User: What is the target?

Reply: It is a nucleotidyl transferase of the AbiEii/AbiGii toxin family, from Bacillota, possibly just one domain of the protein.

User: Here are the sequences, with a 124-residue nanobody as the binder.

Target: MKVQSIERTLADKIFAICDYYLQDNITRHSRHLYDIYKLLPLVPLDDTFKNLILEVRNIRATSPICPSANPNISISKLLRQIVEKQSYKTDYDTLTIGLLDEKIPYNTAITALLEIIKSNIFE

Starting binder: QVQLQESGGGLVQTGGSLRLSCKASGRDFSRLNMAWSRQAPGKQREFVASIDSSGSSTYYSGSVKGRFTVSRDNAKETVYLQMNDLKPEDSAVYYCAAVYDYDDYGDDFVDVYWGRGTQVTVSS

A model of the two together, with the target as the first chain:
């Protein structure tokens, strides 16, 4: 049975924050932003990861609760909206940061999404 | 808590080989995904290789693929990086990292544990 790798975990969390954004279900889910920030340095954003993203998307598309897996949805666009609107900032600043051992501020954690957008890995 | 100790770094000539080790101590090594990163002076830390907790999935950066091999020995609680055909651009401090397998129903955040690093210097 395949164990969930670091790369698969990162991919799943990116889809999850997009799903919560689409569902307007932000409260208590900004913690995934911190997790993406912590995982990103351990994952090369290359063609191998892009192929994994396609695989993960196909798996998630079989679930009715995973709207971001729909092939008509642009993950890059959703990530840009999340950054520009600061959709997770209030939840992060009021709930997530208080739970962290290492207090990573929102402005630092959000840079992970900017790096993912810049990589064009979801294009 | 997990503590990581890298070893095996040193000075080697271009074209040579080194084997790095990372000994993990603490909880349940069989649940840890392991990775290697490196940082040269004045550069950002970059991904090198990773291996999942089962040992069945490995990933490599393009710059090392075909030359480096990551492996693990769960009985010894150790991950290895075999580095062959070394080049001067491979010179860096190499860091071991560990991340628990994420499929838990708990509310715990992802924790990344880092070692202190080991220096690799490749002379021309």

Where is the site?

Reply: It spans the target's N-terminal stretch, including Val3, Ile6 and Glu7, and a largely helical region from about Arg31 to Thr48. Numbering runs sequentially along each chain, without an antibody scheme. All structures and outcomes here are computed, and none has been measured.

User: Does N33D push the binder's affinity up or down?

Reply: Far down, in the prediction. Asn33 in CDR1 hydrogen-bonds to the backbone of target Gln4 and rests against Ile6. With aspartate, no reliable pose emerges, perhaps because it lacks the amide's hydrogen-bond donor and puts a charge beside a nonpolar side chain.

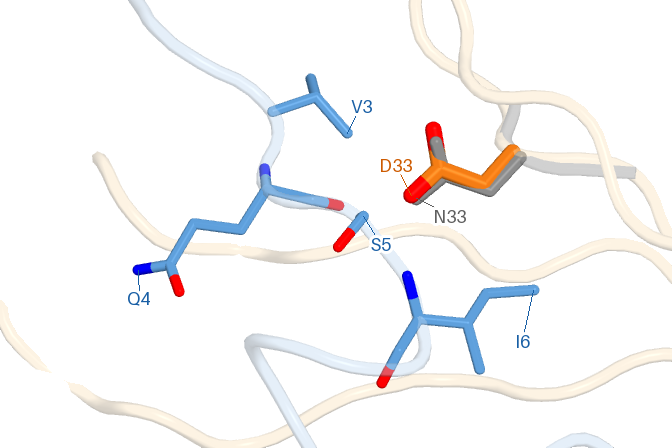
N33D beside target Val3, Gln4, Ser5 and Ile6, with the old side chain gray, the new one orange and target residues blue. In every panel, a dashed line is a polar contact in that particular model; some don't hold up in repeat predictions, and the text doesn't count them.

User: If we introduced D101F, should we expect the binder to improve?

Reply: Yes, a large improvement is expected. The binder's Asp101, in CDR3, only grazes target Val3 and Gln4, whereas phenylalanine packs against Gln4, Ile6 and Thr9. The ring probably covers surface that a short, charged group could not. Nearby contacts also rearrange, with binder Asp108 gaining a backbone hydrogen bond to target Lys13. This candidate becomes the running best.

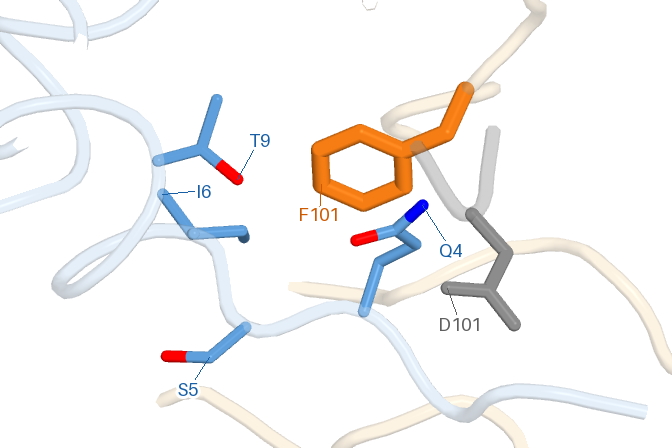
D101F near target Gln4, Ile6 and Thr9, with the old binder laid onto the new pose.

User: Good or bad for binding: V112Y?

Reply: Very bad, by prediction. Val112 in CDR3 lies against target Lys38, and with tyrosine the complex has no dependable pose. The ring may be too bulky to fit against this helix.

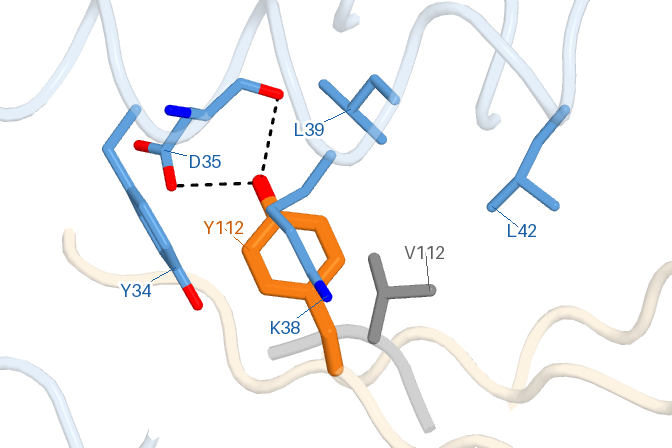
V112Y with target Asp35, Lys38, Leu39 and Leu42.

User: Would S54F hurt how this binder sticks to the target?

Reply: Yes, it's predicted to hurt. Ser54 in CDR2 just brushes target Val3, and phenylalanine makes fuller contact with it. That looks favorable, so the contacts don't explain the decline.

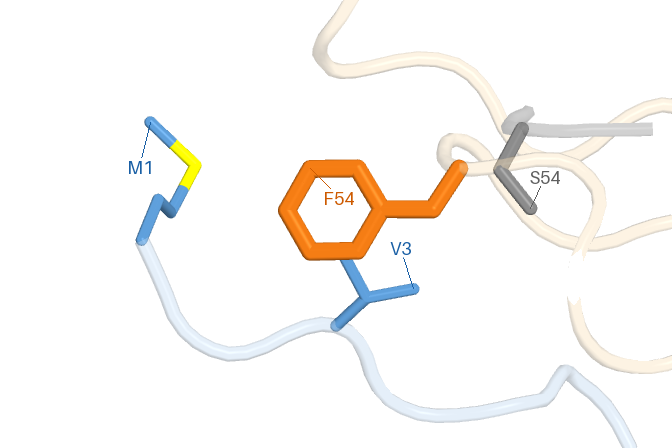
S54F near target Met1 and Val3.

User: Does the V110D variant outperform the running best at binding?

Reply: No, it is predicted to underperform badly. Val110 in CDR3 packs against target Asp35 and Leu39, while its backbone hydrogen-bonds to Arg31 and Asp35. Aspartate keeps only the Arg31 bond, the pose shifts, and binder Phe101 leaves target Ile6. Repulsion from Asp35 and lost nonpolar packing are plausible causes.

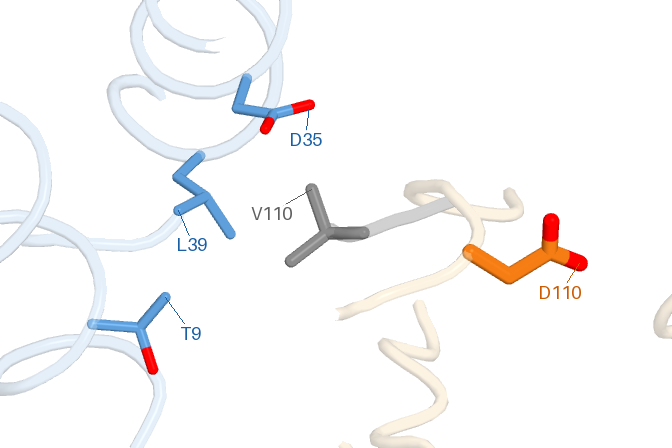
V110D with target Thr9, Asp35 and Leu39.

User: I'd welcome your opinion on whether Y102Q pushes affinity up or down.

Reply: Down, as modelled. Tyr102 in CDR3 hydrogen-bonds to target Arg31, while glutamine finds no lasting partner, possibly for lack of reach. Binder Asp107 and Phe109 also lose contact with target His32.

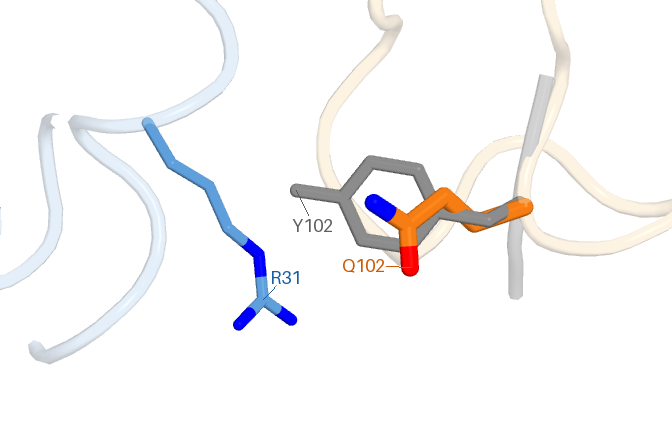
Y102Q beside target Arg31.

User: Should we expect an improvement from S53D?

Reply: No, expect a decline. Ser53 in CDR2 lightly touches target Val3, and aspartate holds no consistent contact. So small a change in contacts leaves the cause unclear.

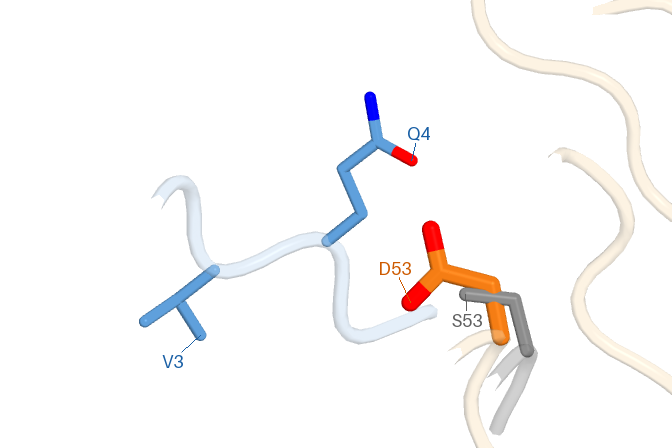
S53D near target Val3 and Gln4.

User: And S53L, good or bad for binding?

Reply: Bad, the prediction says. Leucine might suit target Val3 chemically, yet it too fails to keep serine's light contact. Since charged and nonpolar replacements both lose ground, serine's small size may be what matters.

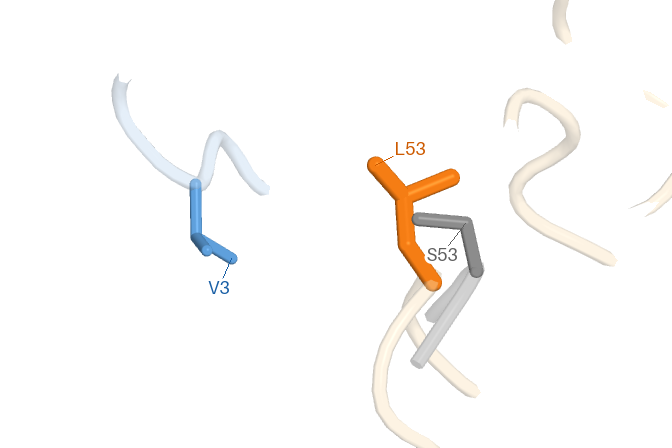
S53L near target Val3.

User: Would Y59G together with V110T hurt binding?

Reply: Yes, they're predicted to hurt severely. Tyr59 in CDR2 lies against target Glu7, Pro44 and Thr48, and binder Val110 against target Asp35 and Leu39. Glycine removes the ring, threonine adds polarity to a packing position, and no credible pose remains. Either substitution, or both, could be responsible.

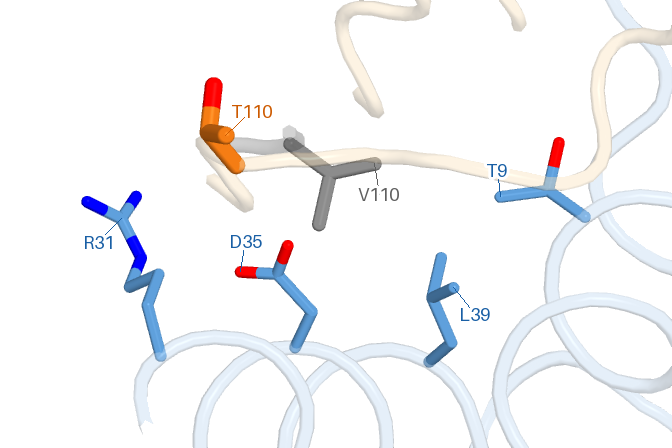
V110T near target Arg31, Asp35 and Leu39, with the variant laid onto the earlier design's pose.

User: Does the candidate with A97I and Y102E outperform the running best?

Reply: No, it underperforms in the prediction. Both sit in CDR3. Isoleucine contacts target Leu42 just as Ala97 does, while glutamate loses Tyr102's hydrogen bond to target Arg31 despite its complementary charge. Binder Phe101 also slips off target Ile6. The result echoes Y102Q, but the two effects can't be separated.

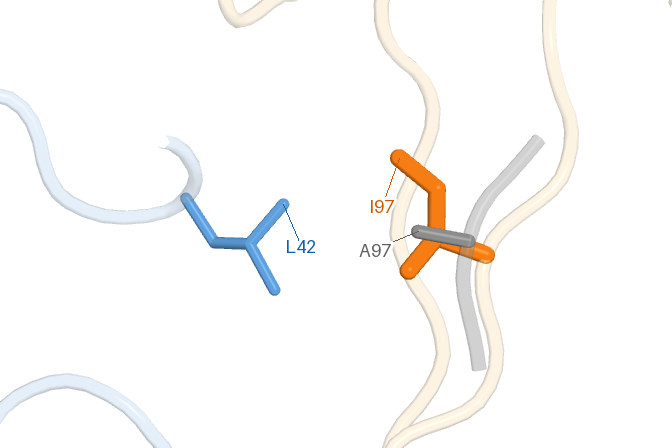
A97I beside target Leu42.

User: Do D107E and D111K together push affinity up or down?

Reply: Up, as computed. In CDR3, Asp107 simply rests on target His32, whereas the longer glutamate also hydrogen-bonds to Tyr20, His29 and His32. Binder Asp111 forms a salt bridge with target Arg31, and lysine pairs instead with the target's Asp101. Arg31 gains a salt bridge to binder Asp104, though it loses its bond to binder Val110's backbone. The richer polar network probably helps, but neither substitution can be credited alone. Both join the running best.

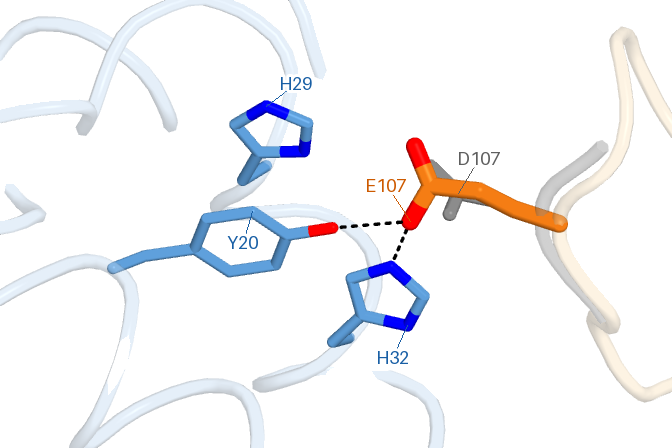
D107E with target Tyr20, His29 and His32.

User: If we introduced A97Q, should we expect the binder to improve?

Reply: No, expect a steep decline. Ala97 now only skims target Leu42, and glutamine does no more. Meanwhile, binder Trp114 loses target Leu42 and binder Tyr59 loses target Pro44. A larger side chain here may disturb the neighboring packing.

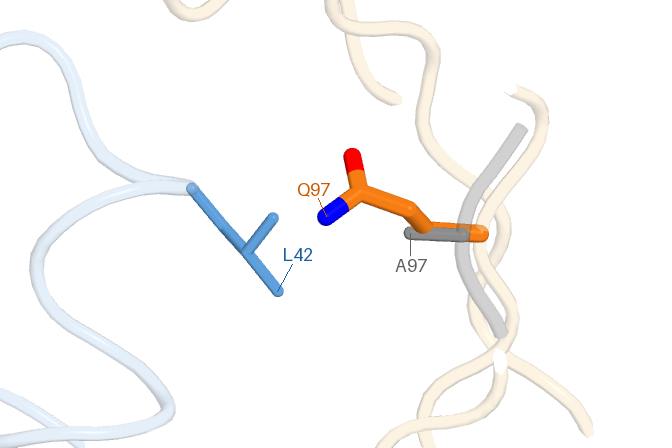
A97Q beside target Leu42.

User: Good or bad for binding: S53Y?

Reply: Bad, as modelled. Tyrosine turns serine's faint touch on target Val3 into real packing, but binder Asp52 loses Val3 and binder Phe101 loses target Ile6. The gain seems to come at other residues' expense, which again fits a preference for a small residue here.

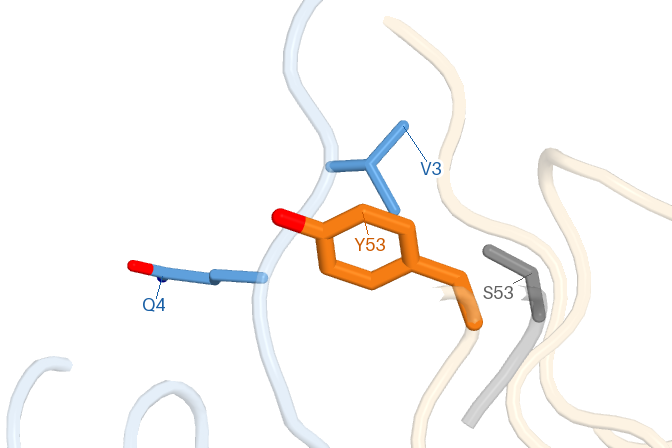
S53Y near target Val3 and Gln4.

User: Would R31H plus D52A hurt how the binder sticks?

Reply: Yes, a large loss is predicted. The binder's own Arg31, in CDR1, has no stable target contact, and neither does histidine. In CDR2, Asp52 packs against target Val3, and alanine gives that up. This is the visible loss, but either substitution might also alter loop shape, so the cause stays open.

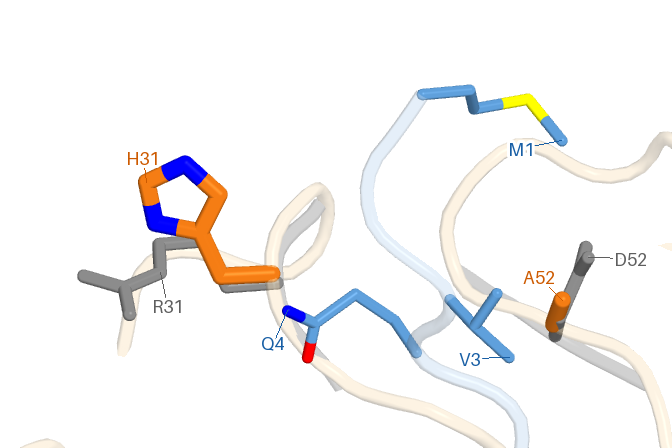
D52A and R31H with target Met1, Val3 and Gln4.

User: Does the F109Y variant outperform the running best at binding?

Reply: Yes, it is predicted to outperform, and it becomes the running best. Both rings sit in CDR3 against target Arg31, His32 and Asp35. A hydroxyl may suit those polar surroundings, but no new contact accounts for the gain.

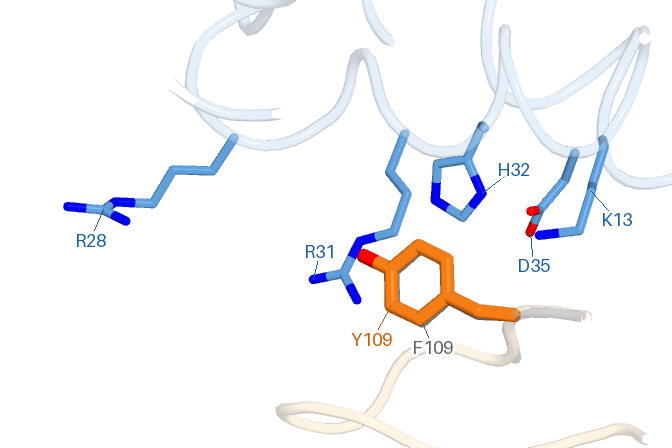
F109Y with target Arg31, His32 and Asp35.

User: What's your opinion on V110L: affinity up or down?

Reply: Down, by prediction. Leucine keeps valine's packing on target Asp35 and Leu39 and the backbone bond to Asp35. However, binder Phe101 loses target Gln4 and Ile6, despite new contacts elsewhere in CDR3. The extra length may nudge the loop, suggesting that size matters here as well as nonpolar character.

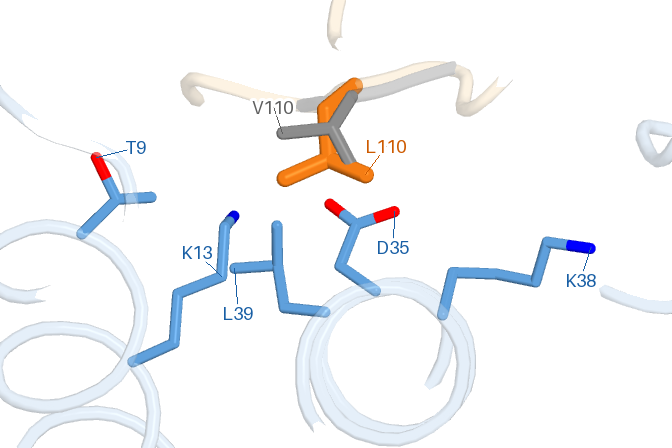
V110L with target Asp35, Lys38 and Leu39.

User: If we introduced V99Y, should we expect improvement?

Reply: No, expect a sharp decline. Val99 in CDR3 nestles against target Ile6, and tyrosine leaves the complex without a convincing pose. There is probably too little room for the ring.

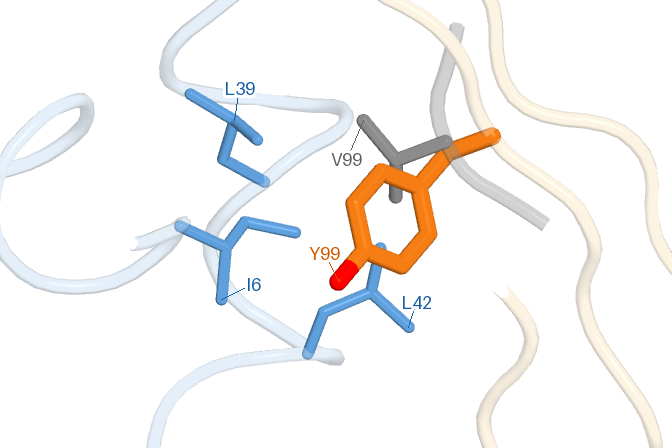
V99Y with target Ile6, Leu39 and Leu42.

User: Good or bad for binding: Y59W?

Reply: Neither, as far as the prediction shows. Tyr59 packs against target Glu7, Pro44 and Thr48 and hydrogen-bonds to Asp46. Tryptophan keeps that packing, extends it to Phe49 and Leu52, and hydrogen-bonds to Glu7 instead. The trade appears roughly even, so the running best keeps tyrosine.

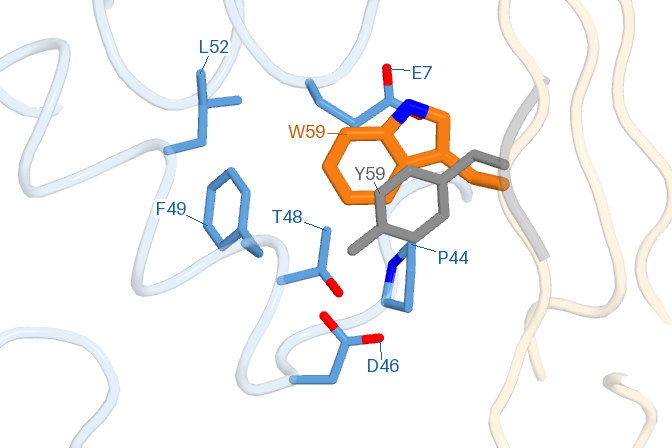
Y59W with target Glu7, Pro44, Asp46, Thr48, Phe49 and Leu52.

User: Which design is best overall?

Reply: The one carrying D101F, D107E, F109Y and D111K. It is predicted to bind far better than the start, with a confidently modelled interface.

Final binder: QVQLQESGGGLVQTGGSLRLSCKASGRDFSRLNMAWSRQAPGKQREFVASIDSSGSSTYYSGSVKGRFTVSRDNAKETVYLQMNDLKPEDSAVYYCAAVYFYDDYGEDYVKVYWGRGTQVTVSS

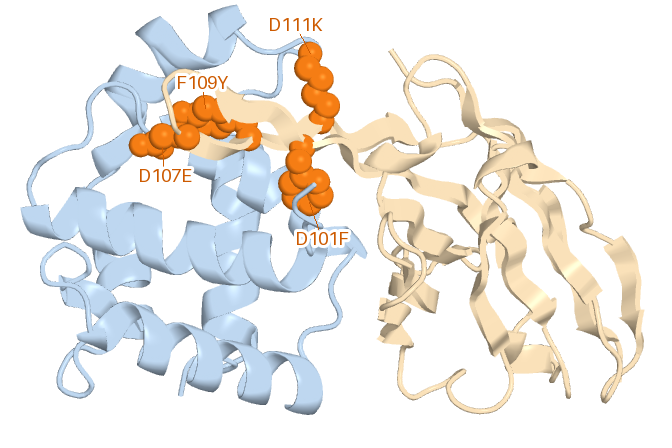
The final complex, with the target pale blue, the binder pale orange and side chains that differ from the start as orange spheres.

User: What does this target want from a binder?

Reply: The predictions favor an aromatic ring at binder position 101 covering target Gln4, Ile6 and Thr9, with a neutral Asn33 bonding to the Gln4 backbone. They favor compact nonpolar residues at binder positions 97, 99, 110 and 112, facing target Leu42, Ile6, Leu39 and Lys38 respectively. Position 59 takes either tyrosine or tryptophan, while framework Phe47 and Trp114 cover target Leu42.

Around target Arg31 and His32, the predictions favor polar partners: binder Tyr102, Asp104 and Tyr109, plus Glu107 in combination with Lys111, which reaches the target's Asp101.

They argue against aspartate at binder positions 33 and 110, bulkier residues at the compact positions, replacing Tyr102, and enlarging Ser53 or Ser54. Added contact at one residue is no guarantee of better predicted binding, especially when binder Phe101 loses target Ile6 in exchange.